# Mutating a nanobody against an Enterobacterales periplasmic protein

The starting design is a 123-residue nanobody lying across a largely helical surface of its target, an Enterobacterales periplasmic protein annotated with a protein prenylyltransferase domain.

Starting design: QVQLVETGGGLVQPGGSLRLSCTASGFTLSDSYDNWVRQAPGKGLEWLSGIFVEDGFTYYVDSVKGRFTISRDNAKNTLYLQMNSLQPDDTAVYFCARLELSDDPDGEIREYWGQGTQVTVSS

Target: MQDKSRQDDAIVAFQNFIKKYPDSTYQPNANYWLGQLNYNKGKKDDAAYYFASVVKNYPKSPKAADAMYKVGVIMQDKGDTAKAKAVYQQVINKYPGTDGAKQAQKRLNAM

The two are predicted to dock like this:
Amino acid sequence: MQDKSRQDDAIVAFQNFIKKYPDSTYQPNANYWLGQLNYNKGKKDDAAYYFASVVKNYPKSPKAADAMYKVGVIMQDKGDTAKAKAVYQQVINKYPGTDGAKQAQKRLNAM
Amino acid sequence: QVQLVETGGGLVQPGGSLRLSCTASGFTLSDSYDNWVRQAPGKGLEWLSGIFVEDGFTYYVDSVKGRFTISRDNAKNTLYLQMNSLQPDDTAVYFCARLELSDDPDGEIREYWGQGTQVTVSS
């Protein structure tokens, strides 16, 4: 029996949430959760989609800097170093002083 | 030292009600997703309901909508499942589980489980 973690059930729950309640103020959090859950499962394209949705649709959310940073991480994991560097620089420029910006700078310094 | 403990299970007649509790210790309140899962005899795990701790939004599978209510008391760090109109096929071990987002964007989601509490619905 291939028993899946509660993270698979959480993915289904958050997917239903974002579809059924498009005006909820929890949308940025739900999309960020989906990004992280898919990332943990190695589904990098799905993860990037949900993280990018936070940035595009909720740029003022407390989650936006971290979400943009995670897009950069996914690009770096896939070997697209030029795009990853550009994304990390955007995190620093758009979200200065945030944890996401600090982590983006750390990534750039190591590259 | 992080622990989830379920209580409130027992024997109840069909049509009856029970309230399950899950008390968390060793946690600080954070962006987390708390949920109830059950395992009927000889069957796999069935996810039932979840609550987003920060927003309070709840979600239910169709088979328990209208009968079960998930809620939290944040001051007591306790998750509840109110179960009404219980039927024999609700007989199962009921578990609480928690997923926590890390404050570190490079951190992993943490997953915690309780030990379960038995619910038996029988004449």
């Amino acid at each position: 029996m291939q028993d899946k973690s509660r993270q698979d059930d959480a993915i289904v729950a958050f997917q239903n949430f974002i579809k059924k309640y498009p005006d909820s103020t929890y949308q940025p959090n739900a999309n960020y959760w989906l990004g992280q859950l898919n990332y943990n499962k190695g589904k990098k394209d799905d993860a990037a989609y949900y993280f990018a949705s936070v940035v595009k649709n909720y740029p003022k959310s407390p989650k936006a800097a971290d979400a943009m940073y995670k897009v950069g991480v996914i690009m770096q994991d896939k070997g697209d170093t030029a795009k990853a560097k550009a994304v990390y620089q955007q995190v620093i420029n758009k979200y200065p002083g945030t944890d996401g910006a600090k982590q983006a700078q750390k990534r750039l310094n190591a590259m | 030292q992080v622990q989830l403990v379920e209580t409130g299970g027992g024997l109840v007649q069909p049509g009856g009600s029970l309230r399950l509790s899950c008390t968390a210790s060793g946690f600080t309140l954070s962006d987390s997703y708390d949920n109830w899962v059950r395992q009927a005899p000889g069957k796999g795990l069935e996810w039932l309901s979840g609550i987003f701790v920060e927003d309070g939004f709840t979600y239910y599978v169709d088979s328990v909508k209208g009968r079960f209510t998930i809620s939290r008391d944040n001051a007591k760090n306790t998750l509840y499942l109110q179960m009404n109109s219980l039927q024999p096929d609700d007989t199962a071990v009921y578990f609480c589980a928690r997923l926590e987002l890390s404050d570190d964007p490079d951190g992993e989601i943490r997953e915690y489980w309780g030990q379960g509490t038995q619910v038996t619905v029988s004449s």

Numbering runs sequentially along each chain, without an antibody scheme. CDR1 and CDR2 cover a hydrophobic patch formed by target A10, A13, F14, F17 and Y26. CDR3 stretches from target W33 out to Y69 and Q103, while framework residues V37 and W113 lean on target R6.

The structures, and every gain, loss or tie described here, are computed rather than measured. Each design is compared with the reference, meaning the best design so far.

## D104G

Taken on its own, D104G is predicted to favor binding strongly, and it becomes the reference. This CDR3 position gives up a hydrogen bond to target Q103, but binder P105 gains contact with target D99 and G100, and the G107 backbone bonds to target K70. Glycine probably lets the loop settle more comfortably.

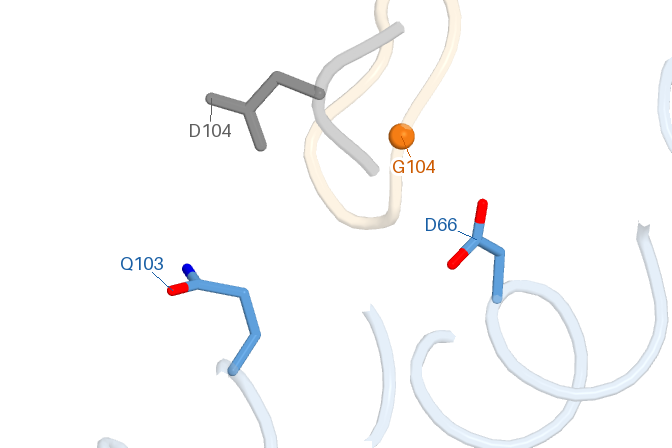
D104G near target D66 and Q103, with the old side chain gray, the new residue orange and the target's residues blue. These views use one predicted model apiece and draw its polar contacts as dashes; a bond that most other predictions lack is treated as absent in the text.

## P105L

Compared with the reference, the binder carrying P105L shows a large loss of predicted affinity. Leucine keeps most of proline's partners but misses target G100, and neighboring binder D106 loses its hydrogen bonds to target Y69 and Q103. The proline ring may set the shape of this turn.

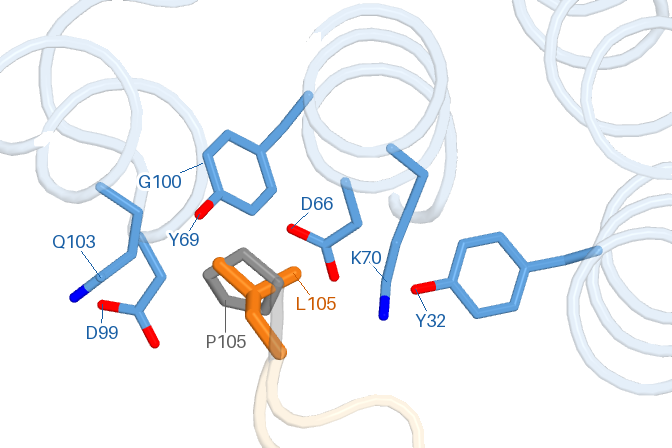
P105L among target D66, Y69, D99, G100 and Q103.

## G104E

The G104E variant is modelled to bind far less tightly than the reference. Glycine only grazes target Y32 and D66, and glutamate finds no lasting partner. The likely costs are reduced backbone freedom and a negative charge near target D66.

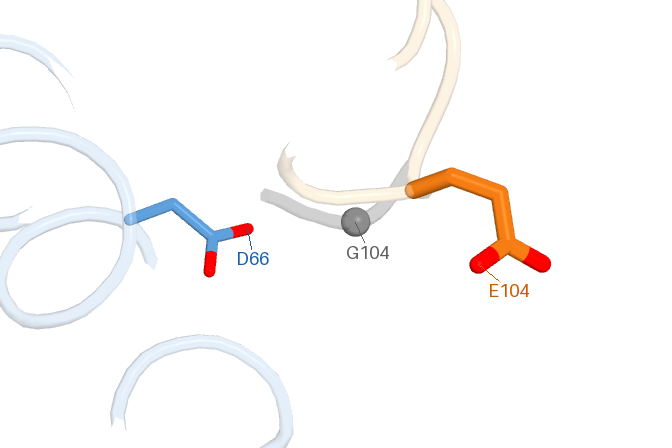
G104E beside target D66.

## Y33E

The prediction for Y33E is a sharp reduction in affinity. In CDR1, the tyrosine lies against target A10, A13, F14 and W33, whereas glutamate merely brushes A10. A carboxylate is presumably a poor substitute for a ring on so nonpolar a surface.

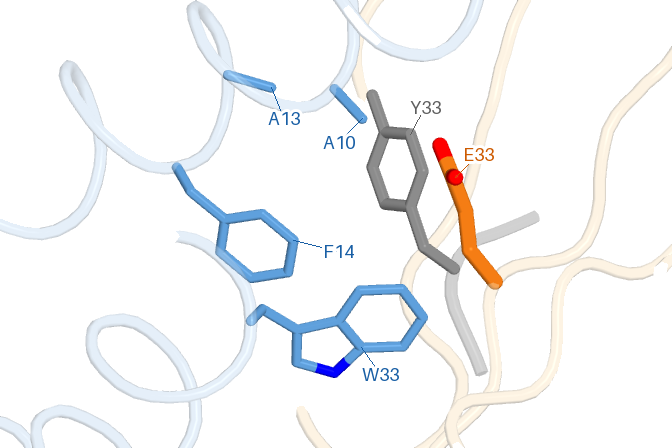
Y33E with target A10, A13, F14 and W33.

## F52I

Judged against the reference, F52I improves predicted binding, and it is carried forward alongside D104G. Both side chains at this CDR2 position touch target F14, F17 and Y26, so the contacts alone do not explain the gain. The smaller, branched isoleucine may fit more easily among those rings.

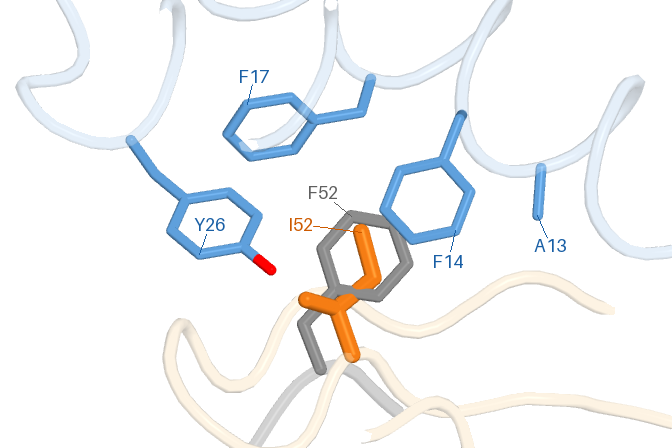
F52I against target F14, F17 and Y26.

## Y33L

By itself, Y33L is expected to disfavor binding heavily. Leucine holds on to target A10 but no longer reaches A13 or F14, and binder L99 comes away from target R6 and Q7. Together with the glutamate result, this suggests that the site needs the ring's reach as well as its hydrophobicity.

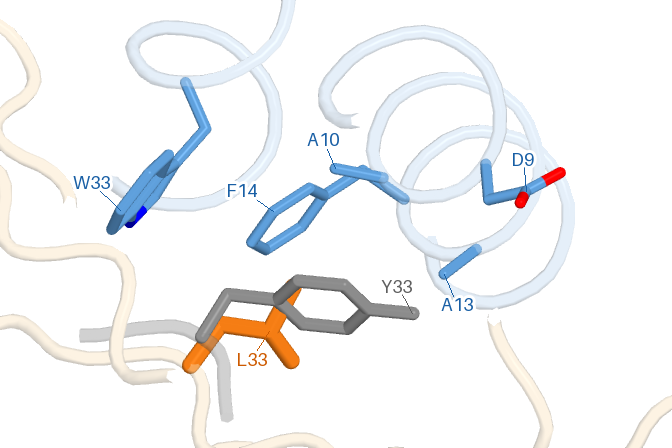
Y33L near target A10, A13 and F14.

## I52W

Relative to the reference, the I52W binder shows a steep drop in computed affinity. Tryptophan retains target F14 and Y26 but exchanges F17 for A13, and binder D31 loses its hydrogen bond to target W33. Isoleucine, phenylalanine and tryptophan fare progressively worse as they grow, which points to limited room.

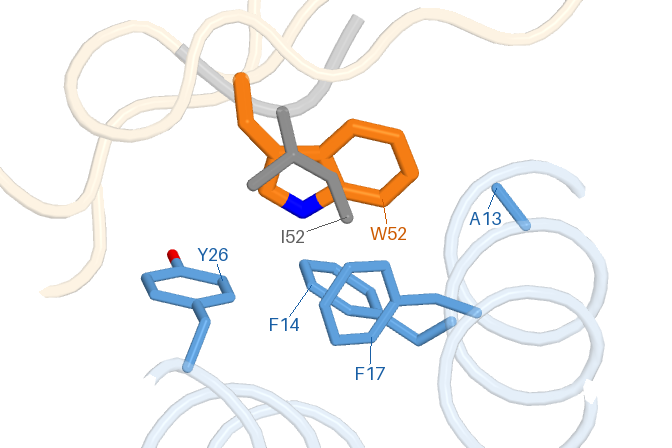
I52W among target A13, F14, F17 and Y26.

## Y59F

The Y59F variant is predicted to bind about as tightly as the reference, and is not kept. The CDR2 tyrosine touches target V12, A13 and N16, while phenylalanine touches only A13. The hydroxyl and the extra contacts seem to offer little net benefit.

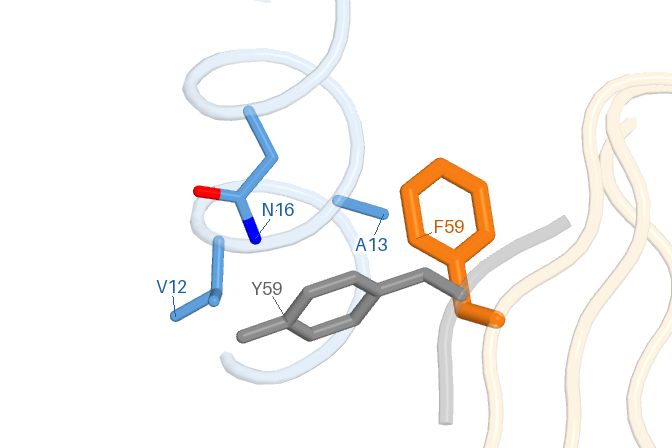
Y59F beside target V12, A13 and N16.

## P105E

P105E is computed to be strongly affinity-reducing. Proline nestles among target D66, Y69, D99, G100 and Q103, of which glutamate keeps only Q103. Binder D106 and G107 also lose their hydrogen bonds to the target. As with leucine, removing proline seems to disturb the turn, and the nearby target aspartates may repel the new charge.

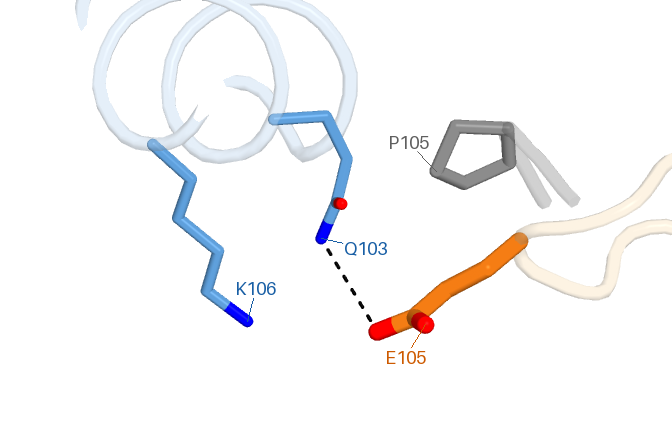
P105E near target Q103 and K106, with the old binder superposed on the new pose.

## G104D

Against the reference, G104D diminishes predicted binding. Restoring the starting aspartate lets binder D106 regain a salt bridge to target R107, but separates binder P105 from target G100 and breaks the bond between the G107 backbone and target K70. Glycine thus remains preferred with I52 in place.

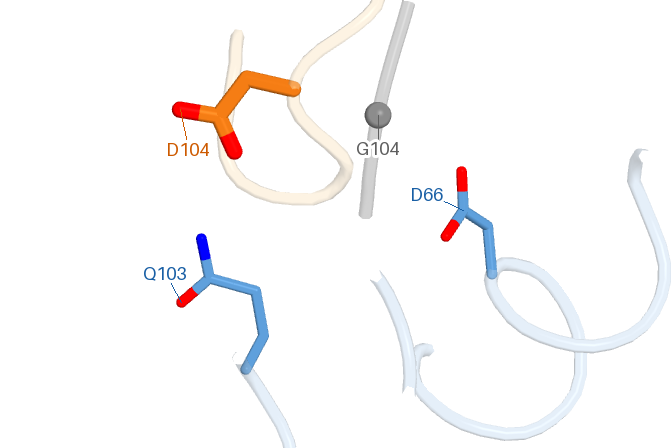
G104D with target D66 and Q103.

## E111L

On its own, E111L is predicted to disfavor binding severely. The glutamate, late in CDR3, rests against target R6, and losing an acid beside that arginine is a plausible cost. However, the mutant cannot be placed reliably on the target, so the structural explanation is uncertain.

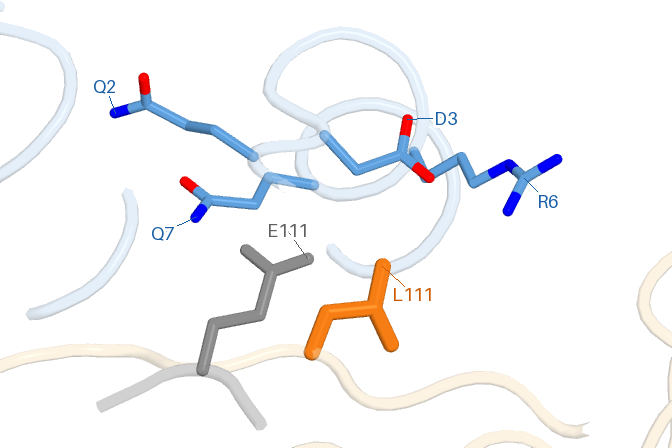
E111L with target Q2, D3, R6 and Q7.

## D55L

Next to the reference, the binder with D55L loses a great deal of modelled affinity. In CDR2, leucine adds target F14 to the aspartate's contacts with F17 and Y26. Meanwhile binder Y33 loses target A13 and F14, and binder D31 loses its bond to target W33. Leucine may be crowding out a more valuable neighbor.

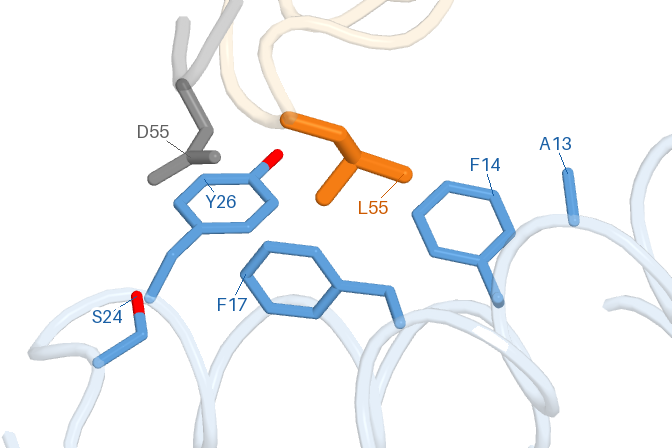
D55L near target F14, F17 and Y26.

## L99I

The L99I variant is expected to bind less tightly than the reference. This CDR3 residue still meets target R6, Q7 and W33, so its own contacts give no clear reason. Elsewhere, binder I109 gains contacts while D31 loses its hydrogen bond to target N29, hinting that branching nearer the backbone shifts the fit.

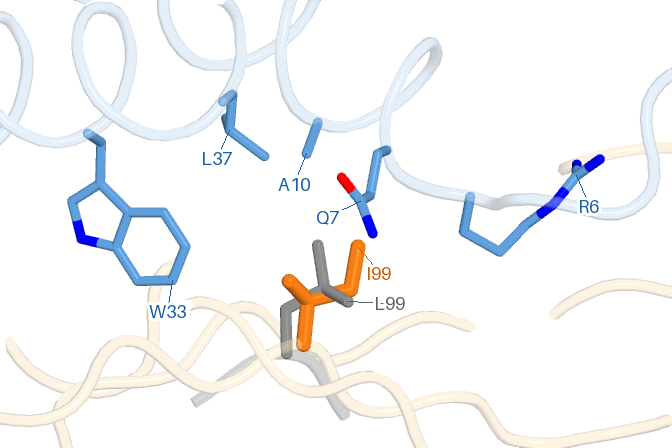
Binder L99I among target R6, Q7 and W33.

## L101N

The prediction for L101N is reduced affinity. This CDR3 leucine lies against target Y32, W33 and Q36. Asparagine keeps W33 and hydrogen-bonds to Q36 but leaves Y32, and binder D31 loses its bond to target W33. The new polar contact apparently cannot repay the lost nonpolar cover.

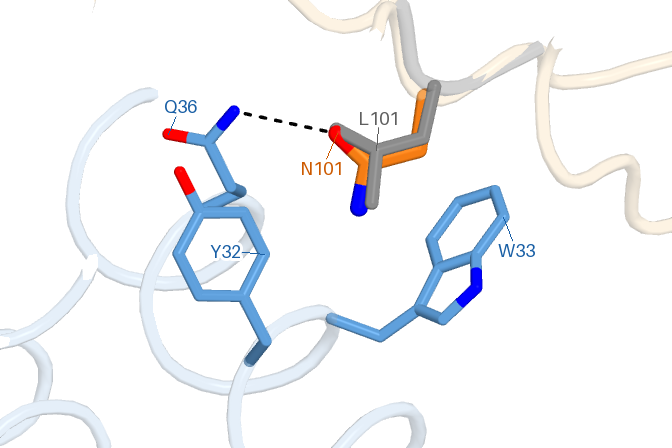
L101N against target Y32, W33 and Q36.

## L101F

Judged against the reference, L101F greatly weakens computed binding. Phenylalanine stays on target W33 but trades Y32 and Q36 for F14, and binder L99 loses touch with W33. Since both a polar and a bulkier replacement do worse, leucine's shape probably matters along with its hydrophobicity.

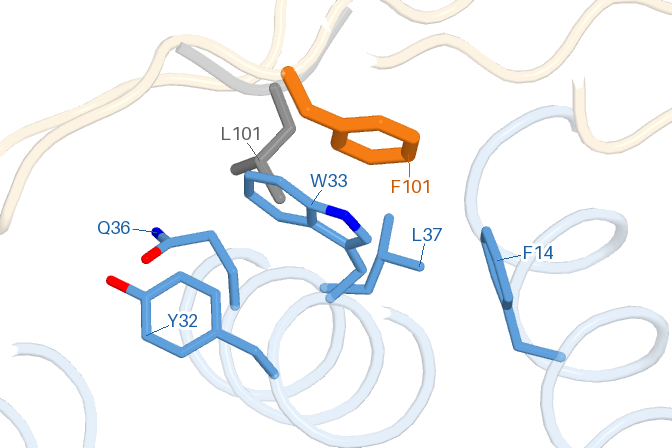
L101F among target F14, Y32, W33 and Q36.

## Y59I

Taken alone, Y59I is predicted to favor binding, and it joins D104G and F52I in the reference. Isoleucine drops target V12 but keeps A13 and, unlike phenylalanine, N16. Farther away, binder N35 meets target R6, and binder E111 hydrogen-bonds to target S5 and the R6 backbone. A compact side chain may let this face sit more snugly.

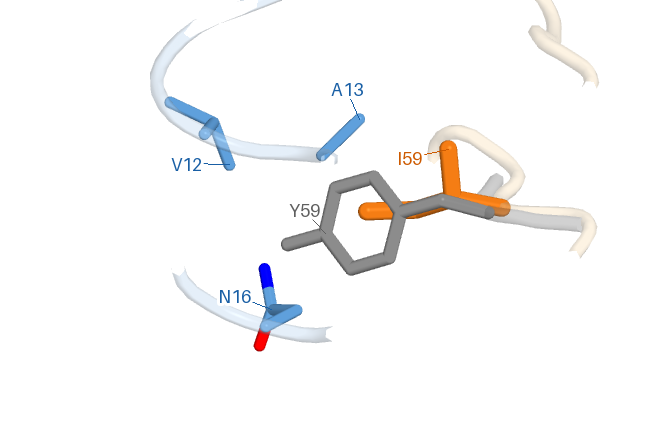
Y59I beside target V12, A13 and N16.

## D106R

Compared with the reference, the D106R binder shows essentially no change in predicted affinity, so aspartate stays. Arginine gives up hydrogen bonds to target Y69 and Q103 and simply rests on Q103. That tolerance suggests that losing these same bonds is not the main cost of replacing binder P105.

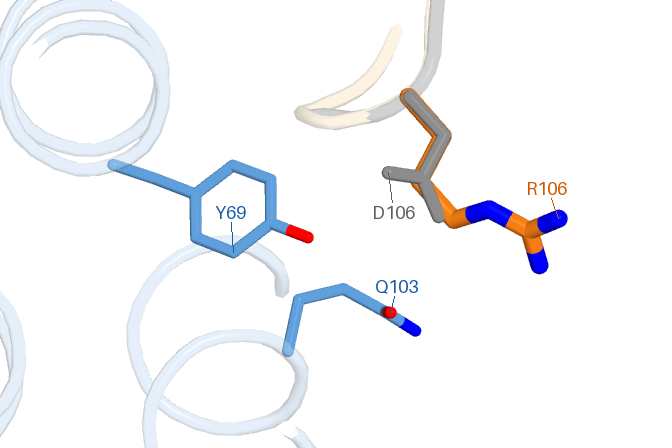
D106R with target Y69 and Q103.

## F57Y

The F57Y variant is modelled to bind about as tightly as the reference, which stays unchanged. The CDR2 ring remains on target F17 and Y21 while losing N16. The added hydroxyl appears to be accommodated without finding a hydrogen-bond partner on the target.

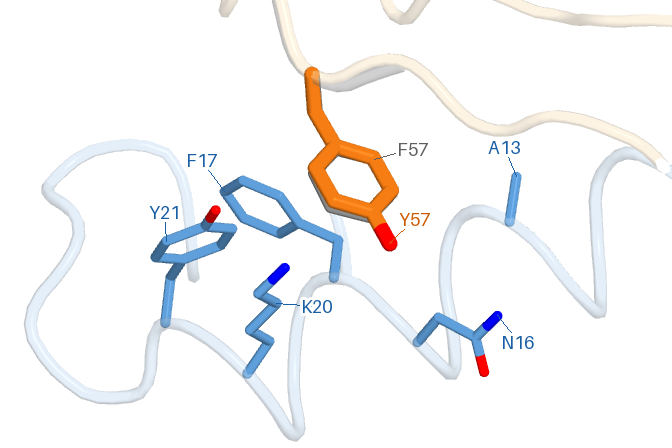
F57Y near target N16, F17 and Y21.

## F52I/Y59I/D104G and what the target wants

The best design overall is F52I/Y59I/D104G. It is predicted to bind far better than the start, and its interface is modelled with confidence.

Final design: QVQLVETGGGLVQPGGSLRLSCTASGFTLSDSYDNWVRQAPGKGLEWLSGIIVEDGFTIYVDSVKGRFTISRDNAKNTLYLQMNSLQPDDTAVYFCARLELSDGPDGEIREYWGQGTQVTVSS

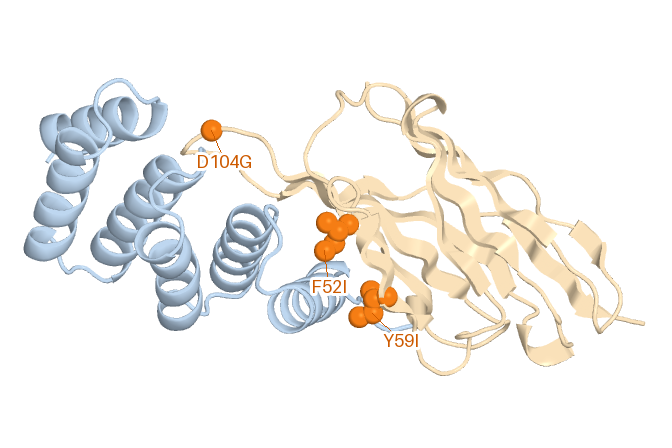
The whole final complex, with the target pale blue, the binder pale orange and the side chains that differ from the start as orange spheres.

The predictions favor closely fitted nonpolar side chains over the target surface running from A10 through F14 and F17 to W33. On the binder, that means tyrosine at 33, compact isoleucines at 52 and 59, and leucines at 99 and 101. At the CDR3 tip they favor glycine at 104 followed by proline at 105, which fits against target Y69, G100 and Q103. They also favor keeping binder D55 beside the aromatic patch and, with less structural certainty, E111 beside target R6.

Binder position 57 accepts phenylalanine or tyrosine, and 106 accepts aspartate or arginine. The predictions argue against larger rings at 52 and 101, acids at 33, 104 and 105, and leucine at 33, 55, 105 or 111. A new contact is a poor guide by itself, because here it often comes at the expense of a neighboring residue's fit.